Substitutions in a minibinder against a DUF3168 domain-containing protein

The target was a DUF3168 domain-containing protein from Coriobacteriales, possibly a single domain of it, with this sequence: MPTRTAALAAWLGGFGMPAHSAQAVPDDAELPYITFTPVSGAWGDGEQAVTVEIWRRTGSEAEANADAEAVGRALGLGGVMLPCDGGGLWVKRGSPFWQAADSGEPGVKRRYINLSIENITTF

The binder, an 85-residue minibinder, started from this sequence: SRYEERKKNLKKVAKKITSESQREQFVDMFVIVFRAKAEKIKGNKEALEKLKEITLEFAGYLGLNEELLERLKSEIDEAIKEVRQ

Co-folded model of the target and the binder:
Amino acid sequence: MPTRTAALAAWLGGFGMPAHSAQAVPDDAELPYITFTPVSGAWGDGEQAVTVEIWRRTGSEAEANADAEAVGRALGLGGVMLPCDGGGLWVKRGSPFWQAADSGEPGVKRRYINLSIENITTF
Amino acid sequence: SRYEERKKNLKKVAKKITSESQREQFVDMFVIVFRAKAEKIKGNKEALEKLKEITLEFAGYLGLNEELLERLKSEIDEAIKEVRQ
Repeated sequence: MPTRTAALAAWLGGFGMPAHSAQAVPDDAELPYITFTPVSGAWGDGEQAVTVEIWRRTGSEAEANADAEAVGRALGLGGVMLPCDGGGLWVKRGSPFWQAADSGEPGVKRRYINLSIENITTF
Repeated sequence: SRYEERKKNLKKVAKKITSESQREQFVDMFVIVFRAKAEKIKGNKEALEKLKEITLEFAGYLGLNEELLERLKSEIDEAIKEVRQ
């Protein structure tokens, strides 16, 4: 079973670009890619906010919006359950769900996504 | 107790489930977790049966309909057969 962070990374990696923990983006990483904050929190602490950013070199706002919208479609209204060691992550849309953010570099688009994640344990 | 805390927390989570599709995803997660735990104790029939009992008890707090509960039981039984081969 993967760790919680590994399970989230694997799920994010299914959107057609690599996913990196925000603290561990390779120096030579090529766009596009997704970054995410590590998953923490104790079981029983309820939902926690997790930040996801999608970075893409493109002139198209529509292409960058589509990146964020694909994540929304995968989550739907009820979210997804990602199995991991000790149980699972219930990943849902955060509020607000996503917004465009300035990348600080011409030709690079950034989308900032909020997830709500709850640690689920079974026995 | 740790058992009572887990029971309370899972019941609280269950109140947030709003669709049968979500319940199916929880069942899928329970099966995957069961298979992983069962592999670690595959040589111990008594421990496997106890794991089954605990898994079904906790899954019971999810408000599963009869069809989903029977699917979960069937998947658990199949998992036990597979690790005991």

All structures and binding effects described here were predicted by computation, and experiments might tell a different story.

The first trial made the substitution N9→I in the binder's first helix, and it was predicted to impair binding. The asparagine had only grazed the target's W43 and G44, whereas isoleucine settled against both and against T121. The added contact did not pay, which suggested that this spot was a poor home for a branched, nonpolar side chain. The starting design was kept.

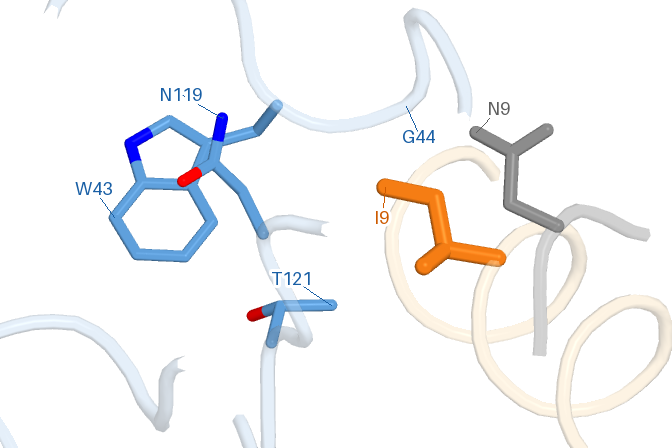
The N9→I substitution, with the old side chain in gray, the new one in orange, and target residues W43, G44, N119 and T121 in blue. The close-ups each come from a single predicted structure, whose polar contacts are dashed; the text goes by what most predictions agree on, which may be fewer bonds.

The next trial, K16→L, was computed to be unfavorable. Further along the first helix, the lysine had formed salt bridges with the target's E47 and E118 while resting against its W90. Leucine kept the tryptophan contact but had no charge to offer the glutamates. Losing those salt bridges probably outweighed the new contacts that the binder's V33 and F58 made with the target's T122.

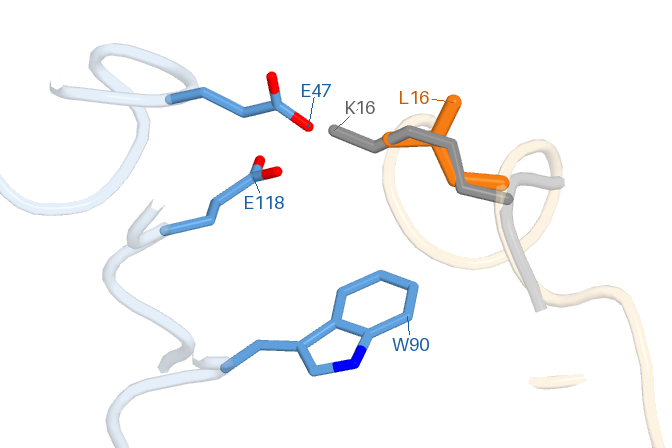
K16→L, with target residues E47, W90 and E118.

In the second helix, M29→R was strongly disfavored by the calculation. The methionine had lain against the target's M81, P83 and T122, a largely nonpolar surface suited to a flexible, uncharged side chain. With arginine, the binder could not be placed reliably on the target, so there were no new contacts to interpret. The cost of burying a charge was a plausible cause.

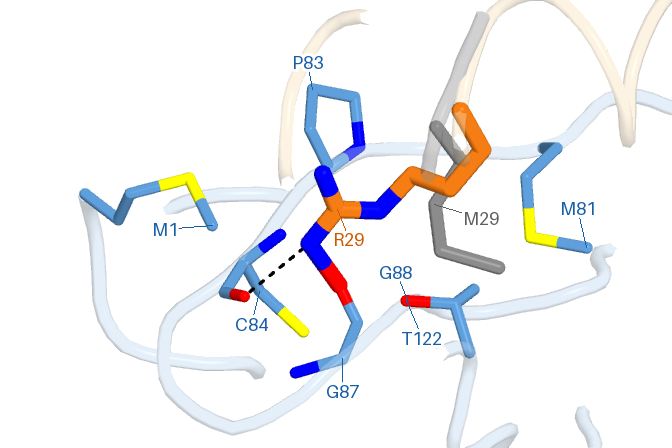
M29→R, with target residues including M81, P83, G87, G88 and T122.

Back in the first helix, R6→I was predicted to improve binding. The arginine had made only glancing contact with T121 and F123, at the end of the target chain, and isoleucine fitted against both. A nonpolar side chain presumably made a better partner for the threonine's methyl group and the phenylalanine's ring. This variant became the best design so far.

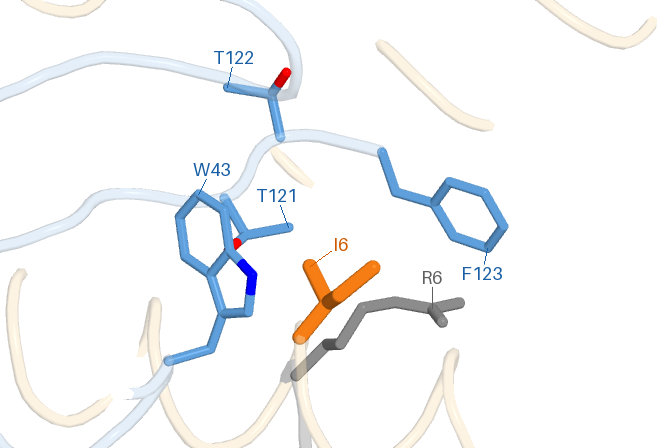
R6→I, with target residues W43, T121, T122 and F123.

On that background, the paired substitutions N9→Q/K37→E were computed to be favorable. Where N9 had hardly reached the target, the longer glutamine made hydrogen bonds to the backbone of its N119 and T121 and lay against I120. In the second helix, E37 gave up the lysine's hydrogen bond to the backbone of the target's F123 but stayed in contact with that residue. Elsewhere, the binder's V13 lost touch with the target's I120, and its K16 came near the target's similarly charged K92. The glutamine's reach was an appealing explanation, though this trial alone could not divide the credit. Both substitutions were carried forward.

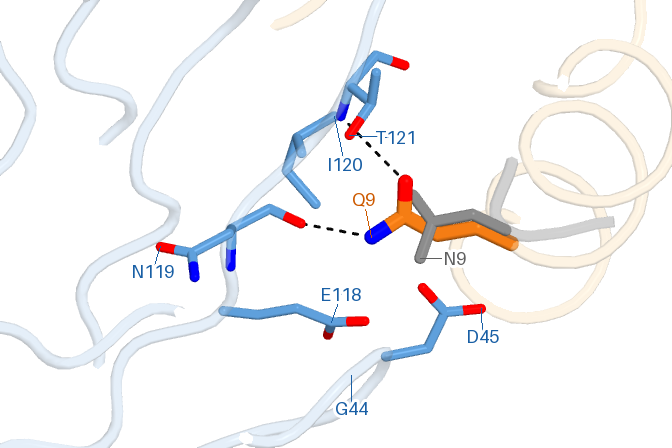
N9→Q, with target residues G44, D45, E118, N119, I120 and T121.

The variant with F26→I/I32→M, both in the second helix, ranked lower than the best design so far. Isoleucine at position 26 still reached the target's M81 and I120 but lost the phenylalanine's contact with W90. Methionine at position 32 kept the target's P83 but lost its M1. Neighboring contacts shifted in both directions, with the binder's M29 gaining the target's G88 and leaving M81 and T122. The nonpolar fit seemed to have loosened, and either substitution could have been responsible.

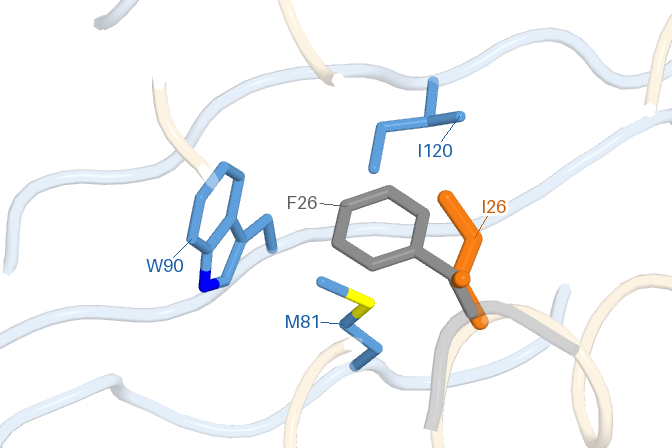
F26→I, with target residues M81, W90 and I120.

Then came V13→L in the first helix, which was predicted to be highly deleterious. Valine had rested against the target's W90, and leucine touched E118 and I120 as well. The contacts did not account for so large a loss. Perhaps the bigger side chain crowded the site or shielded the charge of E118 from water. Valine stayed.

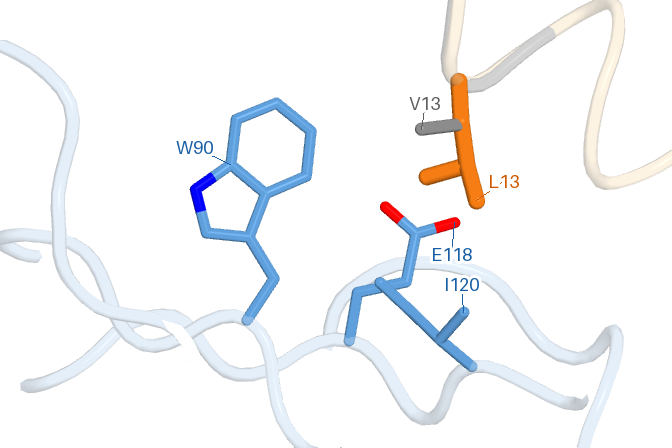
V13→L, with target residues W90, E118 and I120.

The calculation disfavored the next substitution, F30→K in the second helix. Lysine preserved the phenylalanine's contact with the target's T122 and added a hydrogen bond to its backbone. However, although the first helix picked up contacts, the binder's F26 came away from the target's W90 and I120, and its M29 from G87. The ring at position 30 may therefore have helped to hold its neighbors in place.

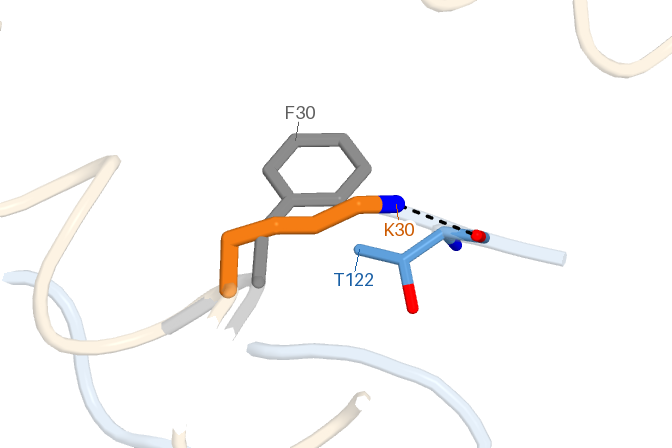
F30→K, with target residue T122.

E5→R, near the start of the first helix, was predicted to be beneficial. Neither the glutamate nor the arginine made any lasting contact with the target, so the effect appeared to be indirect. The binder's Q9 exchanged its hydrogen bond to the backbone of the target's T121 for one to E118 and gained contact with G44, while the binder's M29 reached the target's G88. A small shift in the helix or a longer-range effect of the reversed charge might have contributed. R5 joined I6, Q9 and E37 in the best design so far.

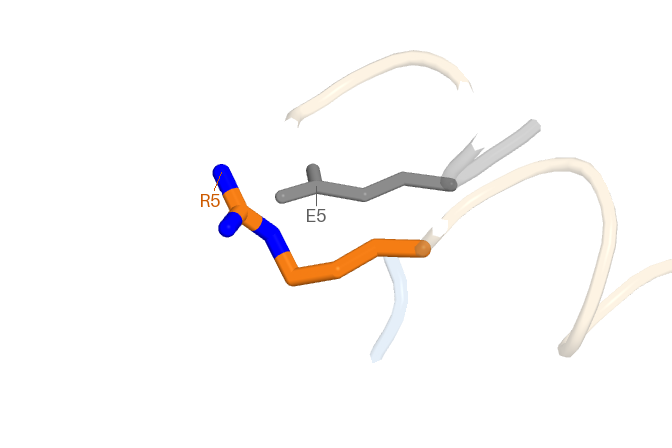
E5→R, with no target residue close enough to be drawn.

A trial of L10→N/F58→S, in the first and third helices, was computed to be unfavorable. Position 10 had little to do with the target either before or after. F58 had leaned against the target's T122 and F123, and serine replaced those contacts with a hydrogen bond to the backbone of T122. Both substitutions removed nonpolar bulk, which could have cost interface contact, support within the binder, or both.

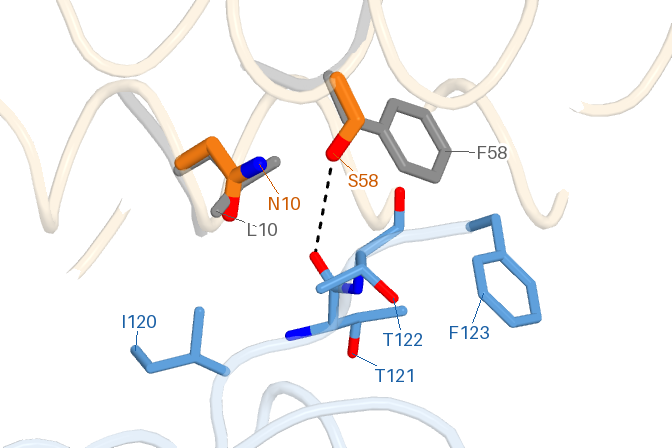
L10→N/F58→S, with target residues I120, T121, T122 and F123.

E37→K restored the original residue at that position and was predicted to impair binding. The glutamate had touched the target's F123 while sitting near the like charge of its D85. Lysine removed that apparent repulsion and made a hydrogen bond to the F123 backbone, but no longer lay against that residue. Meanwhile, the binder's R2 and Q9 lost hydrogen bonds to the target's F123 and E118, respectively. This trial isolated a preference for E37 in this background, one that local charge alone would not have suggested.

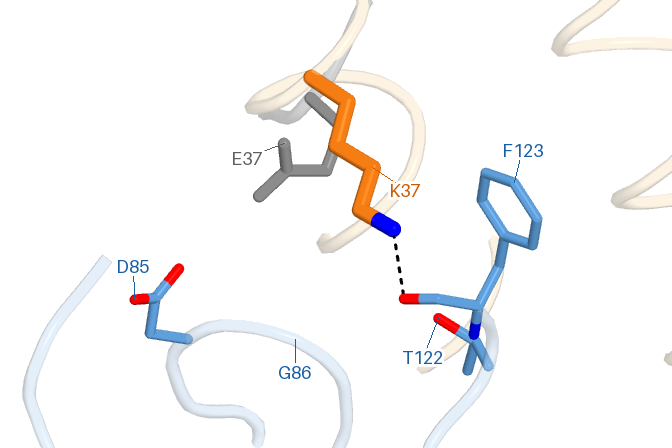
E37→K, with target residues D85, G86, T122 and F123.

With R2→M/L51→V, the design ranked lower. In the first helix, methionine could not reproduce the arginine's hydrogen bond to the backbone of the target's F123 and merely brushed its W43. In the third helix, valine touched F123 as leucine had. The missing bond and the smaller side chain at position 51 were both possible causes, and neither substitution was kept.

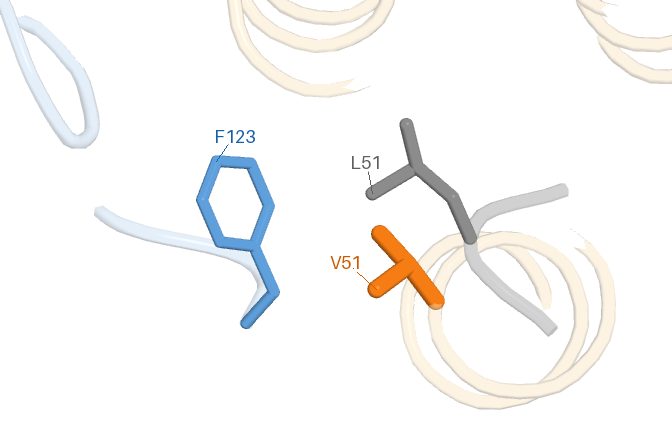
L51→V, with target residue F123.

The second-helix pair M29→H/A36→L was computed to be very unfavorable. By this stage M29 spanned the target's M81, P83, G87, G88, I120 and T122, and histidine retained only M81. Leucine at position 36 met the target's M1, as alanine had, while the binder's I32 lost that contact. The leucine's share of the loss was unknown. Still, together with the earlier arginine result, this suggested that position 29 needed a flexible, nonpolar side chain.

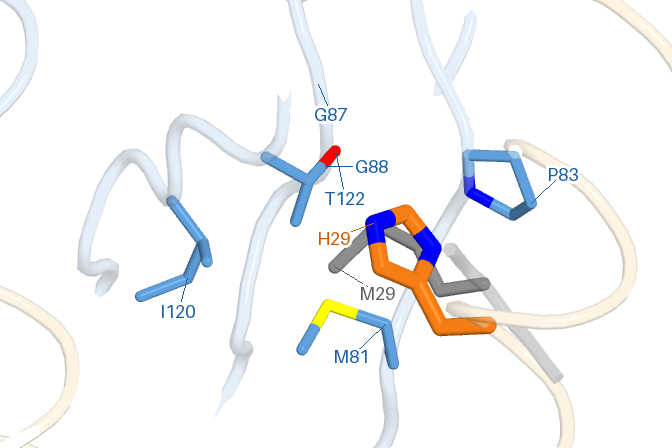
M29→H, with target residues M81, P83, G87, G88, I120 and T122.

R2→K was predicted to be neutral. Lysine kept the positive charge but lost the hydrogen bond to the backbone of the target's F123 and found no other stable partner. That bond thus seemed dispensable, and the earlier loss with R2→M/L51→V may have owed more to the missing charge or to the valine. The best design so far kept its arginine.

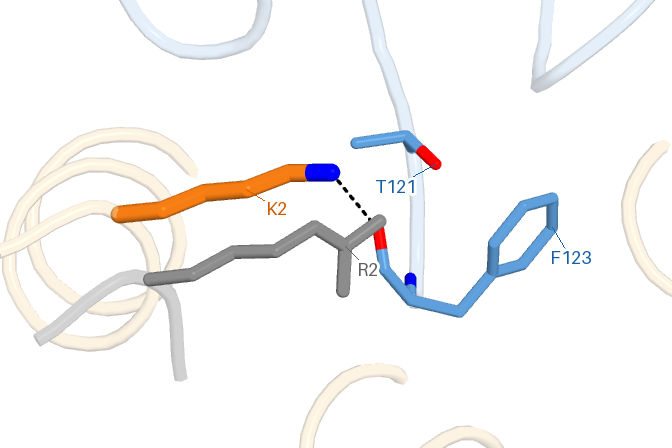
R2→K, with target residues T121 and F123.

Next, Q9→T/L51→W was predicted to impair binding severely. Q9 had made hydrogen bonds to the target's E118 and to the backbone of D45 and N119, and L51 had rested against the target's F123. No dependable arrangement of the complex emerged for the variant. Threonine may have been too short to make those bonds, or tryptophan too large for the leucine's space, but the trial could not tell these possibilities apart.

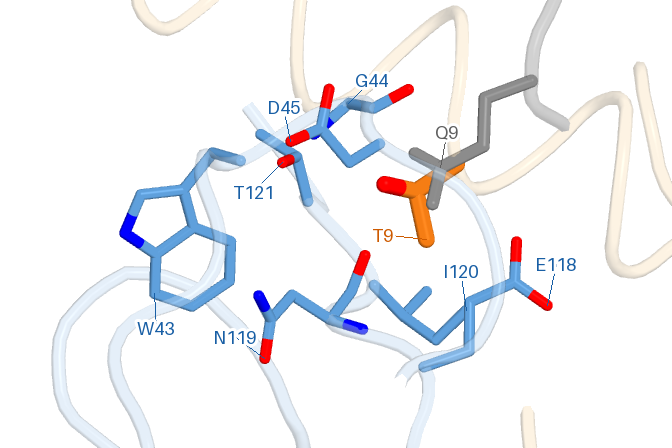
Q9→T, with the variant laid onto the earlier design's pose, beside target residues including G44, D45, E118 and N119.

In the third helix, F58→Y left the ranking essentially unchanged. Tyrosine maintained the contacts with the target's T122 and F123 and added T121. The position appeared to accept either aromatic ring, in keeping with the loss seen when serine was tried there as part of a pair. Phenylalanine was retained.

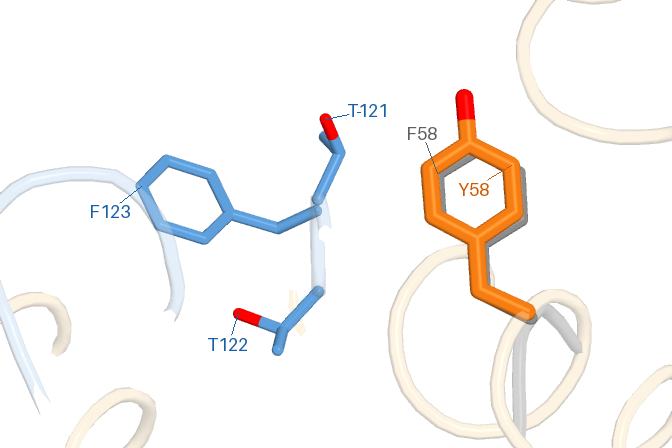
F58→Y, with target residues T121, T122 and F123.

The single substitution Q9→V was heavily disfavored by the calculation. Valine still touched the target's G44, but the hydrogen bonds to D45, N119 and E118 were gone. Here the loss could be assigned to position 9 alone. Read alongside asparagine, isoleucine and threonine, the result suggested that this site rewarded both length and a polar tip, a combination that only glutamine among them supplied.

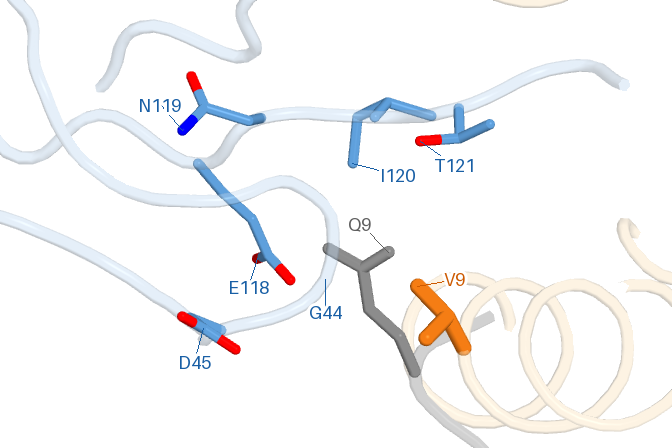
Q9→V, with target residues G44, D45, E118, N119, I120 and T121.

The trial of I6→Y was computed to make little difference. Tyrosine kept the isoleucine's contact with the target's T121 and extended to W43 and G44. At the same time, the binder's R2 lost its hydrogen bond to the target's F123, and its M29 drew back from G87 and T122, so gains and losses may have cancelled. Isoleucine remained in place.

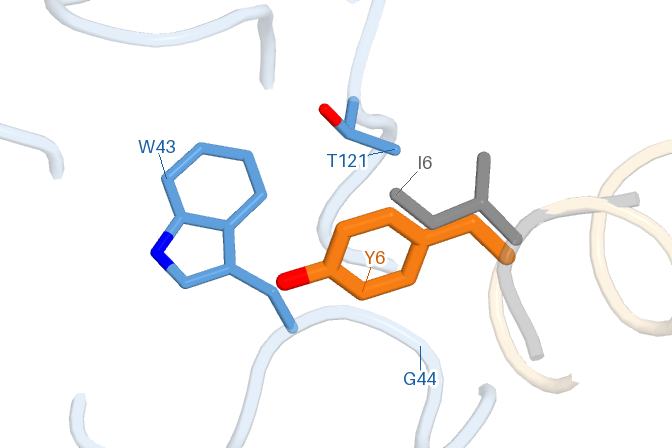
I6→Y, with target residues W43, G44 and T121.

The best design overall therefore carried E5→R/R6→I/N9→Q/K37→E. It ranked far higher than the starting design, and its interface was predicted with confidence. Its sequence was: SRYERIKKQLKKVAKKITSESQREQFVDMFVIVFRAEAEKIKGNKEALEKLKEITLEFAGYLGLNEELLERLKSEIDEAIKEVRQ

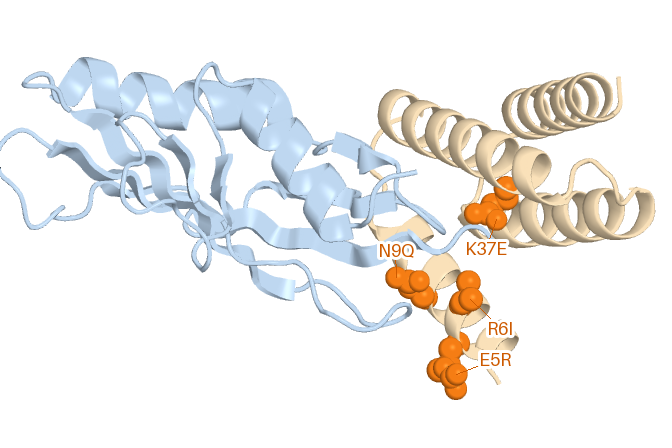
The whole final complex, with the target in pale blue, the binder in pale orange, and the side chains changed by E5→R/R6→I/N9→Q/K37→E as orange spheres.

Taken together, the predictions favored a binder that covered the target's nonpolar surface around M81, P83, W90 and I120 and met the polar groups beside it with side chains long enough to reach them. On the binder's first helix, that meant glutamine at position 9 for hydrogen bonds to the target's D45, E118 and N119, and lysine at position 16 for salt bridges to its E47 and E118. It also meant a small valine at position 13 and a largely nonpolar residue, isoleucine or tyrosine, at position 6.

On the second helix, the predictions favored a flexible methionine at position 29 and phenylalanine at position 30. F26 and I32 were also preferred, although they were tested only together. On the third helix, an aromatic ring at position 58 suited the target's T122 and F123, and neither variant that replaced the binder's L51 matched the design that kept it. The binder's R5 and E37 were favored as well, for reasons their own contacts did not make clear.

The changes to avoid, by these predictions, were a positive charge at position 29 or 30, removal of the charge at position 16, a branched nonpolar residue at position 9, and extra bulk at position 13. An added contact or hydrogen bond was not enough to recommend a substitution, since several variants gained one and still ranked lower.